# Designing a minibinder against shikimate kinase

The target was a shikimate kinase from Planctomycetia, an enzyme that phosphorylates shikimate on the route to aromatic amino acids. The site lay toward its C-terminus, across strands, loops and helices.

Target sequence: MTGGATARPNVIVLVGYRGTGKSTVGRLLAERLGWRFFDTDDHVEAAAGKSIRDIFATDGELAFRERESEALTELCQRGTCVIATGGGAVLREANRELLKSSGFVVWLTATPETVLARLQSDPTTGARRPNLTAVGGEEEVRALIAFRAPLYRATANCAVATDALSPETLTDAILSARAESQSARAS

Starting binder: MKKFRVYLADFDENGEPVLLMVDYEIDDDEGPRRKSSRYRYSDGREEEIPPLSDEDEELLKKIIR

In silico complex, binder last:
């Protein structure tokens, strides 16, 4: 235990729409802290033994959301880790409450233009979920970002805009925000 | 009301990166209300800065809605 303070468990959770850099930032955070890094989508696929695309096709979205909630519950209990969540993890109230009670939650945000550019340059991020390539995909991305923003805001302790910051600077900002949050609680 | 901080990139007069911190109070009825803006420089020094321009505020609203 590096701090020795009466802080919450050592869990940092990254929330935000796809294409905001959650996995890149999350891996760097974990590396800097010497903590484990988990991606909930990876965890869901490992536990199910099949891809998220296949879960949707064979079991439906509700089944995926149940598996997602189970993954969050398990990962939040592990402690001493960084968790990158799927963009829709905040849709379920139980998930929002679990995240808020389990750790320090950071909303990684970006403009829709940045998100769209990143999705085009990383097709594995876009290919993992159904329906992003449909006609009007840009309009769908904009609508989902707008609908989900209040949920991310309600869940997170702070927001970090990723549009112009290097992953190293983003990591520094998150660590600073967490340290300030821990100091305020000790008061 | 809930306090909420947004971290963004900005640059000083020499073009060096600084961290822009914008503090909001979140009102259930009225939504986010900006309270203050601060810079944090690479040496750790912090400085409260004047209110953002209307254009910058509109951009920030799009980011945090």
């Amino acid at each position: 235990m590096t701090g020795g303070a009466t802080a919450r468990p050592n869990v940092i959770v990254l929330v935000g729409y796809r294409g905001t850099g959650k996995s890149t930032v999350g891996r760097l955070l974990a590396e800097r802290l010497g903590w484990r890094f988990f991606d909930t989508d990876d965890h869901v696929e490992a536990a199910a033994g099949k891809s998220i695309r296949d879960i949707f096709a064979t079991d439906g979205e509700l089944a995926f959301r149940e598996r997602e909630s189970e993954a969050l519950t398990e990962l939040c209990q592990r402690g001493t880790c960084v968790i990158a969540t799927g963009g829709g993890a905040v849709l379920r109230e139980a998930n929002r409450e679990l995240l808020k009670s389990s750790g320090f939650v950071v909303w990684l945000t970006a403009t829709p233009e940045t998100v769209l550019a990143r999705l085009q340059s990383d097709p594995t991020t876009g290919a993992r979920r159904p329906n992003l390539t449909a006609v009007g995909g840009e309009e769908e991305v904009r609508a989902l970002i707008a609908f989900r923003a209040p949920l991310y805001r309600a869940t997170a302790n702070c927001a970090v805009a990723t549009d112009a910051l290097s992953p190293e600077t983003l990591t520094d900002a998150i660590l600073s925000a967490r340290a300030e949050s821990q100091s305020a609680r000790a008061s | 009301m809930k306090k909420f901080r947004v971290y963004l990139a900005d640059f000083d007069e020499n073009g060096e990166p600084v961290l822009l911190m914008v503090d909001y109070e979140i009102d259930d009825d009225e939504g986010p209300r900006r309270k203050s803006s601060r810079y944090r420089y690479s040496d750790g020094r912090e400085e409260e800065i004047p209110p953002l321009s209307d254009e910058d505020e509109e951009l920030l609203k799009k980011i945090i809605r």

All structures and binding outcomes here were computed, and none was measured. Each step mutated the baseline, the best design so far. The binder had 65 residues, so every residue numbered above 100 belongs to the target.

## Step 1. Positions 11 and 65

Given phenylalanine 11 to lysine and arginine 65 to glutamine, the model expected greatly improved binding. The starting binder had no reliable docked position, but this variant did. Lys11, in the first strand, made no lasting contact, while terminal Gln65 grazed Ala146, Ala149 and Arg153. Removing a positive charge near Arg153 may have helped, although neither mutation was tested alone. Both entered the baseline.

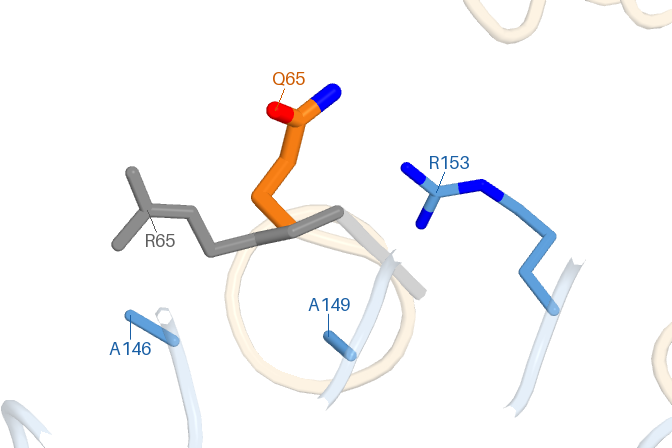
Arginine 65 to glutamine, with the old side chain gray, the new one orange, and target residues Ala146, Ala149 and Arg153 blue. These views use one predicted model apiece and draw its polar contacts as dashes; the text counts only contacts that most of the models share.

## Step 2. Positions 9, 46 and 64

Following alanine 9 to leucine, glutamate 46 to aspartate and isoleucine 64 to proline, predicted binding was weaker. The binder shifted, and first-strand position 9 left Ala164 and Leu165. Position 64, in the helix that proline could distort, lost its backbone hydrogen bond to Arg153. Fourth-strand Asp46 escaped the like charge of Glu180, but Lys2 and Lys62 also lost contacts.

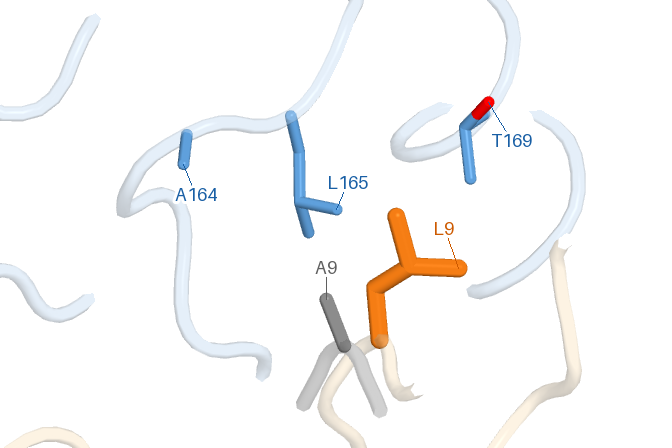
Alanine 9 to leucine, with Ala164, Leu165 and Thr169.

## Step 3. Positions 4 and 9

With phenylalanine 4 to asparagine and alanine 9 to isoleucine, predicted affinity sank far below the baseline. No convincing pose remained. In the first strand, Phe4 had packed against Trp107, Arg153 and Ala156 through Ala159, a surface that small, polar asparagine would cover poorly. Isoleucine may also have crowded Ala164 and Leu165.

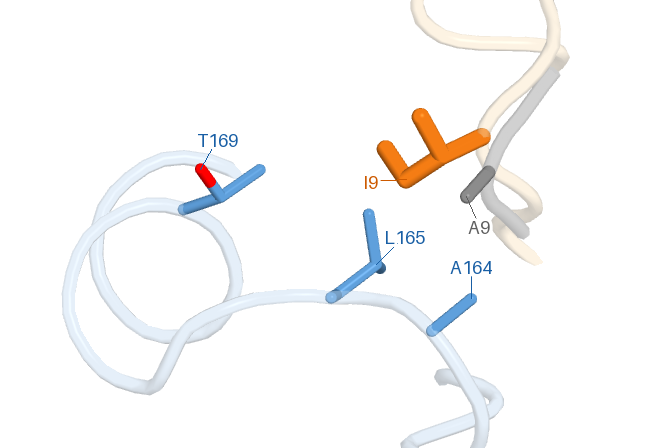
Alanine 9 to isoleucine, overlaid on the baseline pose, with Ala164, Leu165 and Thr169.

## Step 4. Positions 30 and 62

When glutamate 30 was changed to arginine and lysine 62 to serine, the binder was expected to bind less strongly. Loop position 30 stayed clear of the target. In the helix, Lys62 had packed on Thr111 and formed a salt bridge with Glu113, whereas short, neutral serine only brushed Pro112. Ile63 lost its backbone hydrogen bond to Thr109, though Leu8 gained packing on Ala161.

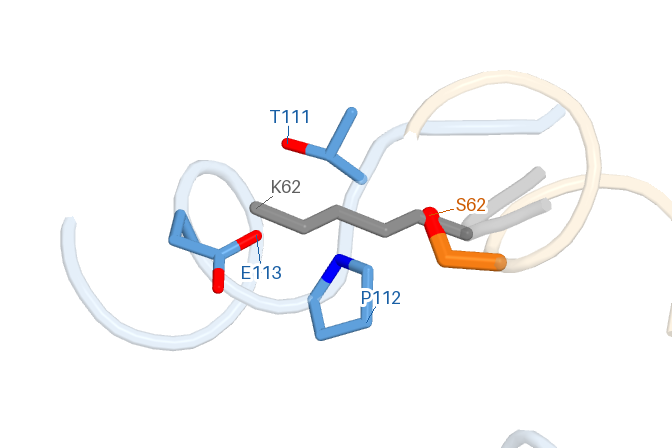
Lysine 62 to serine, with Thr111, Pro112 and Glu113.

## Step 5. Positions 2 and 63

Given lysine 2 to leucine and isoleucine 63 to aspartate, the model expected sharply diminished binding. It could no longer place the binder reliably. First-strand Lys2 had hydrogen-bonded to the backbone of Arg153, Ala154 and Ala156, which a leucine side chain cannot do. Aspartate put a charge where helical Ile63 had packed against Thr109 and Ala161. Either change could have been responsible.

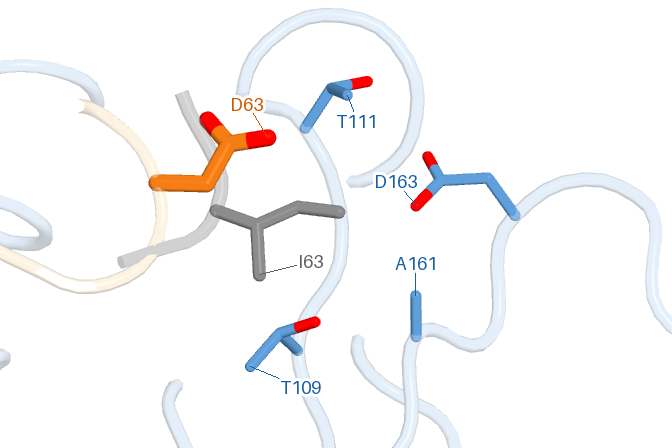
Isoleucine 63 to aspartate, with Thr109, Thr111, Ala161 and Asp163.

## Step 6. Positions 5 and 40

Following arginine 5 to methionine and arginine 40 to leucine, modelled binding was much weaker. The docking became uncertain. These arginines, in the first and third strands, had both formed salt bridges with Glu180, and Arg40 had also hydrogen-bonded to Ser176. Two hydrophobic replacements probably left the glutamate short of polar partners.

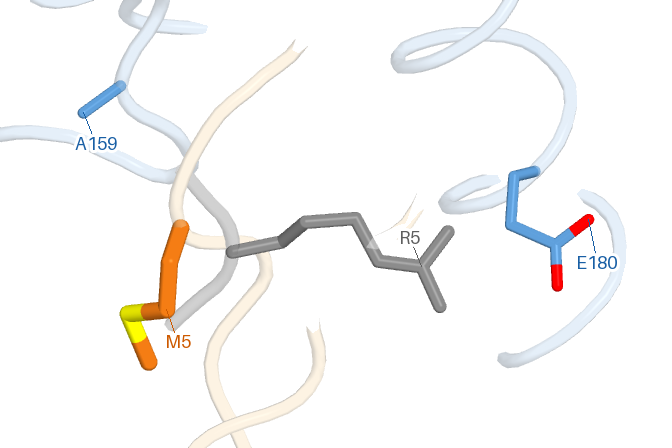
Arginine 5 to methionine, with Ala159 and Glu180.

## Step 7. Positions 8, 40 and 64

With leucine 8 to valine, arginine 40 to alanine and isoleucine 64 to phenylalanine, predicted affinity fell steeply. The binder docked differently, moving first-strand position 8 from the fringe of Ala161 and Leu165 onto Ala177 and Ser181. Ala40 lost the bonds to Ser176 and Glu180, and Phe64 lost the backbone bond to Arg153, links that may have held the earlier orientation.

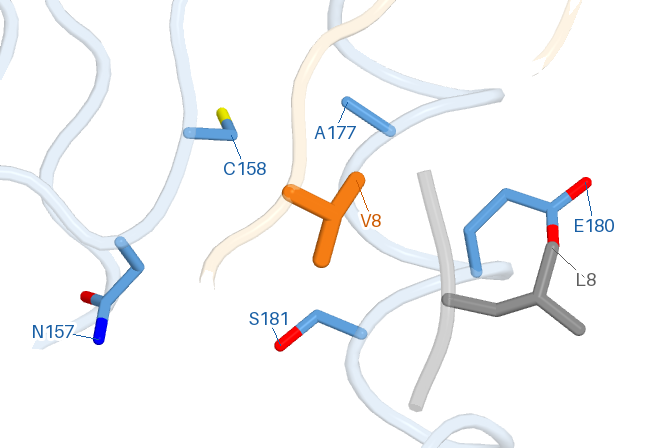
Leucine 8 to valine, with the old binder overlaid on the new pose, beside Asn157, Cys158, Ala177, Glu180 and Ser181.

## Step 8. Positions 6, 62 and 64

When valine 6 was changed to tryptophan, lysine 62 to threonine and isoleucine 64 to tryptophan, the binder was expected to bind far less strongly. No dependable pose emerged. First-strand Val6 had rested on Ala159 and Ile64 had bonded to Arg153 through its backbone, so two bulky rings may have disrupted a close fit. Threonine also could not replace the salt bridge to Glu113.

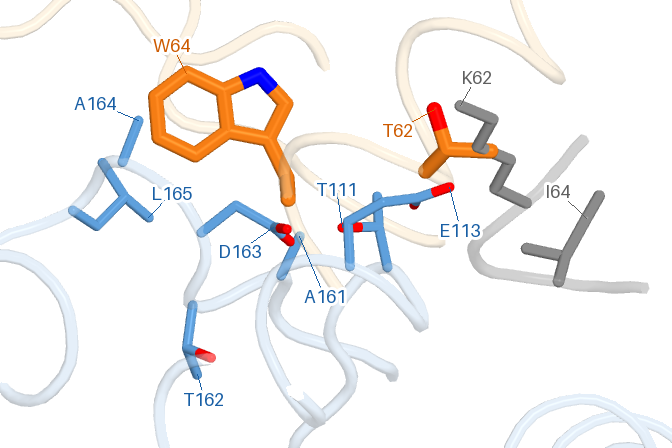
Isoleucine 64 to tryptophan and lysine 62 to threonine, overlaid on the baseline pose, with Thr111, Glu113 and Ala161 through Leu165.

## Step 9. Positions 4, 63 and 65

Given phenylalanine 4 to valine, isoleucine 63 to leucine and glutamine 65 to tryptophan, the model expected greatly diminished binding. Val4 retained only Cys158 from the broad patch under the phenyl ring. Leu63 kept the backbone bond to Thr109 and packed on Ala110, Thr111 and Ala161, while Trp65 lay against Arg153. These and other new contacts apparently could not offset the missing ring.

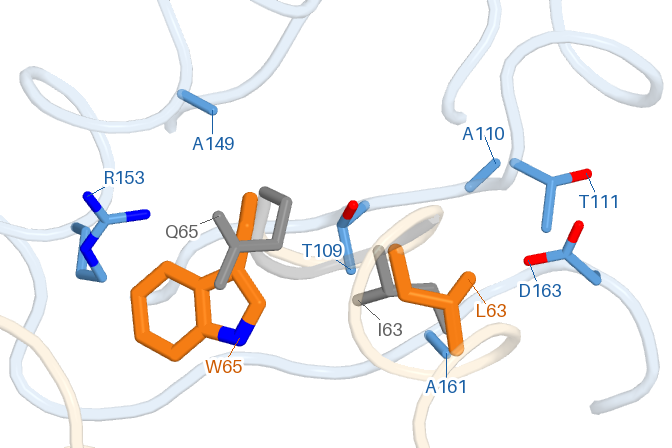
Isoleucine 63 to leucine and glutamine 65 to tryptophan, with Thr109, Ala110, Thr111, Ala149, Arg153, Ala161 and Asp163.

## Step 10. Positions 4, 6 and 8

Following phenylalanine 4 to lysine, valine 6 to methionine and leucine 8 to tyrosine, predicted binding was far weaker. The binder had no settled position. All three lay along the first strand, where lysine brought a positive charge near Arg153 in place of a ring, and larger side chains may have crowded Ala159 and Ala161.

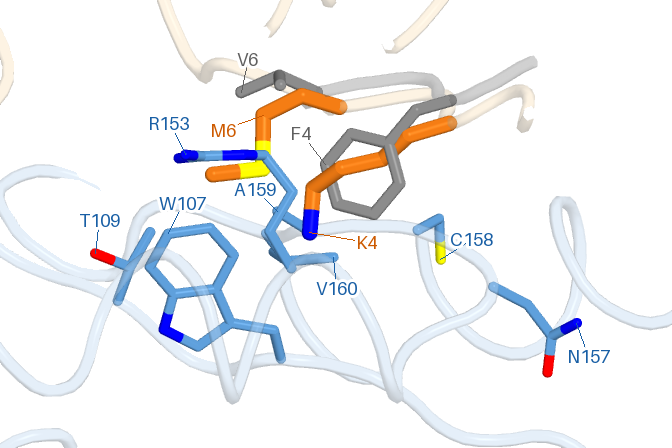
Phenylalanine 4 to lysine and valine 6 to methionine, overlaid on the baseline pose, with Trp107, Thr109, Arg153 and Asn157 through Val160.

## Step 11. Position 19

The leucine 19 to arginine variant's predicted affinity dropped far below the baseline. This second-strand residue traded packing on Leu165 for contact with Ala173 and a hydrogen bond to Ser176. Ala9 lost Ala164, and Lys62 lost Thr111 and Glu113, although Tyr7, Leu8 and Ile64 gained contacts. This single mutation suggested that hydrophobic contact with Leu165 was worth more than the added hydrogen bonds.

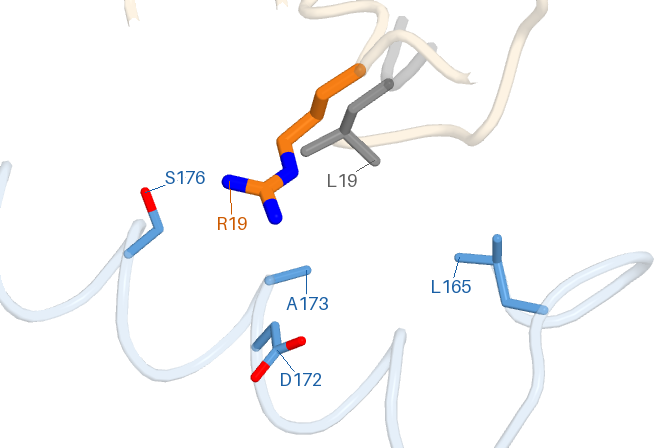
Leucine 19 to arginine, with Leu165, Asp172, Ala173 and Ser176.

## Step 12. Position 21

When methionine 21 was changed to isoleucine, the binder was expected to bind more strongly. Neither residue made steady target contact from this second-strand position. Isoleucine favors strands and may have steadied the binder's sheet. Ile63 gained packing on Trp107 but lost its backbone bond to Thr109, and Lys62 left Thr111 and Glu113, so those links were evidently dispensable. Ile21 joined the baseline.

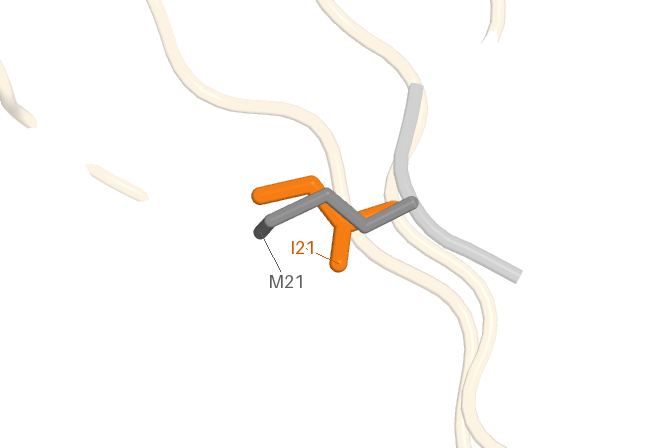
Methionine 21 to isoleucine, with no target residue near enough to draw.

## Step 13. Positions 5, 49 and 51

Given arginine 5 to glutamine, isoleucine 49 to valine and proline 51 to lysine, the model expected improved binding. Gln5 preserved the backbone pairing with Ala159 and replaced the salt bridge to Glu180 with a hydrogen bond, so a neutral polar partner appeared sufficient there. Loop positions 49 and 51 stayed off the target, while Asp23 came near the like-charged Glu180. The contacts did not explain the gain. All three mutations were carried forward.

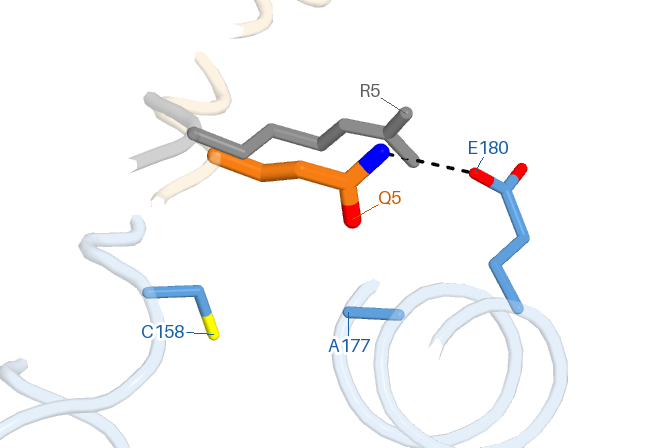
Arginine 5 to glutamine, with Cys158, Ala177 and Glu180.

## Step 14. Positions 4 and 6

Following phenylalanine 4 to tryptophan and valine 6 to isoleucine, modelled binding was weaker. Trp4 covered the same patch, reached Trp107 and hydrogen-bonded to the backbone of Ala156 and Asn157. Position 6 still only skimmed Ala159. The richer contacts left the decline unexplained, although added bulk may have strained the fit.

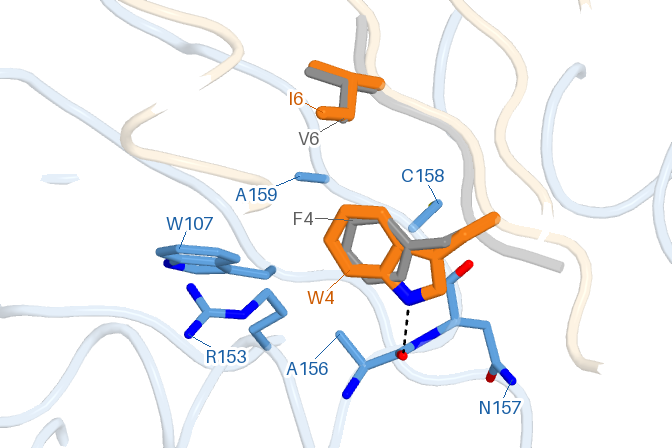
Phenylalanine 4 to tryptophan and valine 6 to isoleucine, with Trp107, Arg153 and Ala156 through Ala159.

## Step 15. Positions 3 and 9

With lysine 3 to tyrosine and alanine 9 to isoleucine, predicted affinity fell below the baseline. First-strand position 3 grazed Asn157 as before. Ile9 kept Leu165 but exchanged Ala164 for Thr169. Together with steps 2 and 3, this suggested that alanine fitted best, though position 9 was never changed alone.

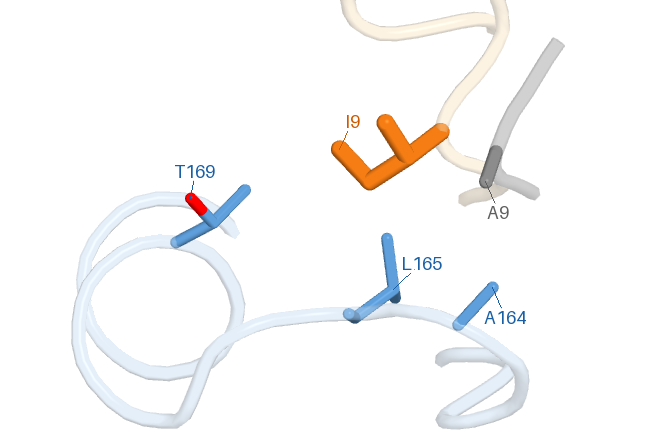
Alanine 9 to isoleucine, with Ala164, Leu165 and Thr169.

## Step 16. Position 34

When arginine 34 was changed to lysine, the binder was expected to bind less strongly. This third-strand position kept its charge and had no persistent target contact in either form, so the interface offered no explanation.

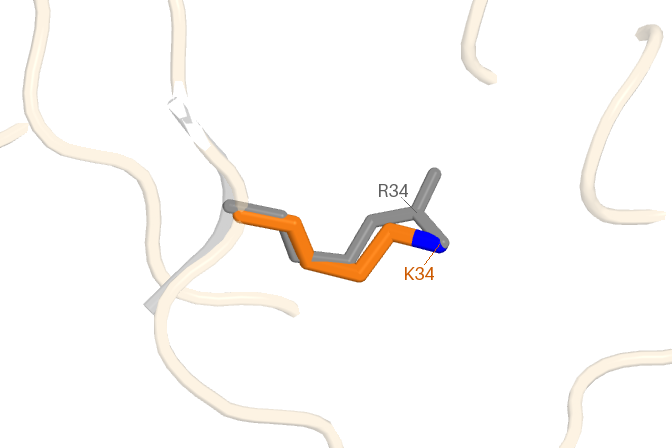
Arginine 34 to lysine, with no target residue within drawing range.

## Step 17. Positions 4, 38 and 62

Given phenylalanine 4 to valine, arginine 38 to histidine and lysine 62 to aspartate, the model expected greatly diminished binding. Val4 merely brushed Ala156 through Cys158. In the third strand, shorter, largely neutral histidine lost the salt bridge to Glu180, and Asp62 gave up a light touch on Arg153. Asp23 no longer lay near Glu180, but the lost packing and charge pairing probably mattered more.

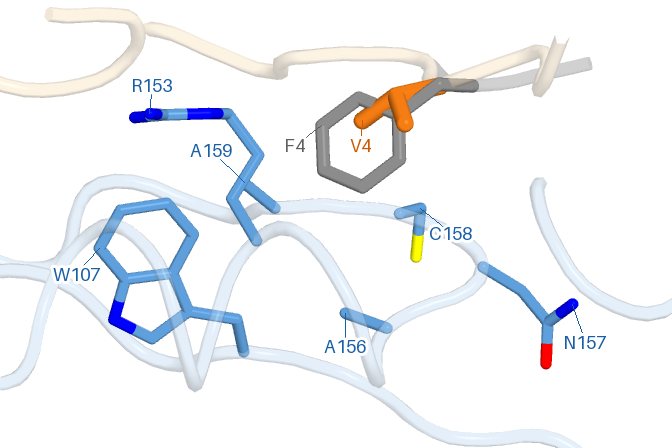
Phenylalanine 4 to valine, with Trp107, Arg153 and Ala156 through Ala159.

## Step 18. Positions 4, 63 and 64

Following phenylalanine 4 to tyrosine, isoleucine 63 to leucine and isoleucine 64 to valine, predicted binding was much weaker. Tyr4 kept Ala156 through Cys158 but lost Arg153 and Ala159, perhaps because its hydroxyl fitted poorly. Leu63 still packed on Trp107 and Thr109, but its backbone bond to Arg153 passed to Lys62. Val64 grazed Arg153 as isoleucine had. Even conservative mutations appeared costly in combination.

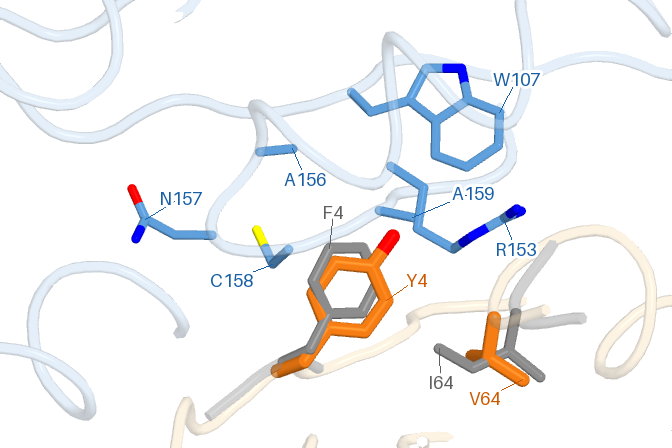
Phenylalanine 4 to tyrosine and isoleucine 64 to valine, with Trp107, Arg153 and Ala156 through Ala159.

## The best design

The best design came from step 13 and carried Gln5, Lys11, Ile21, Val49, Lys51 and Gln65. It had a confidently modelled interface and far better predicted binding than the starting binder.

Final binder: MKKFQVYLADKDENGEPVLLIVDYEIDDDEGPRRKSSRYRYSDGREEEVPKLSDEDEELLKKIIQ

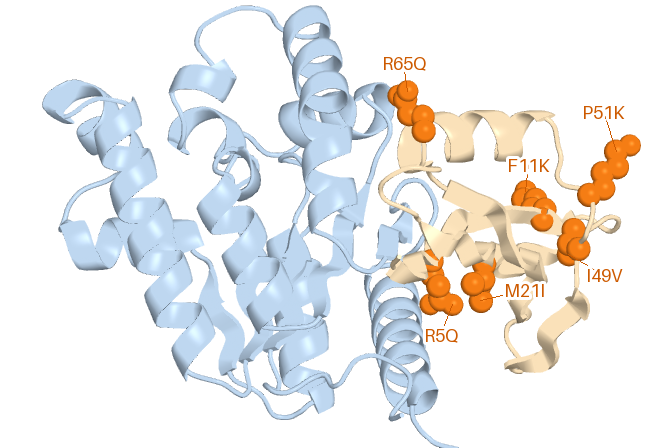
The final complex, with the target pale blue, the binder pale orange and side chains differing from the start as orange spheres.

## What the predictions favored

The predictions favored a binder strand paired with the target's strand, through backbone hydrogen bonds from Gln5 to Ala159 and from Tyr7 to Ala159 and Ala161. Tyr7 also packed on Val160, Ala173 and Ala177, while Lys2 donated hydrogen bonds to the backbone of Arg153, Ala154 and Ala156.

Packing was best with phenylalanine at position 4 against Arg153 and Ala156 through Ala159, small alanine at 9 against Ala164 and Leu165, leucine at 19 against Leu165, and isoleucine at 63 against Trp107 and Thr109. Every variant replacing Phe4 fared worse, although each carried other mutations.

Glu180 was best served by polar partners: arginines at 38 and 40, the latter also reaching Ser176, and glutamine at 5. Nearby Asp23 and Glu46 were tolerated despite their like charge. The predictions argued against stripping away those arginines, putting charge into the hydrophobic contacts, or enlarging positions 6 and 9.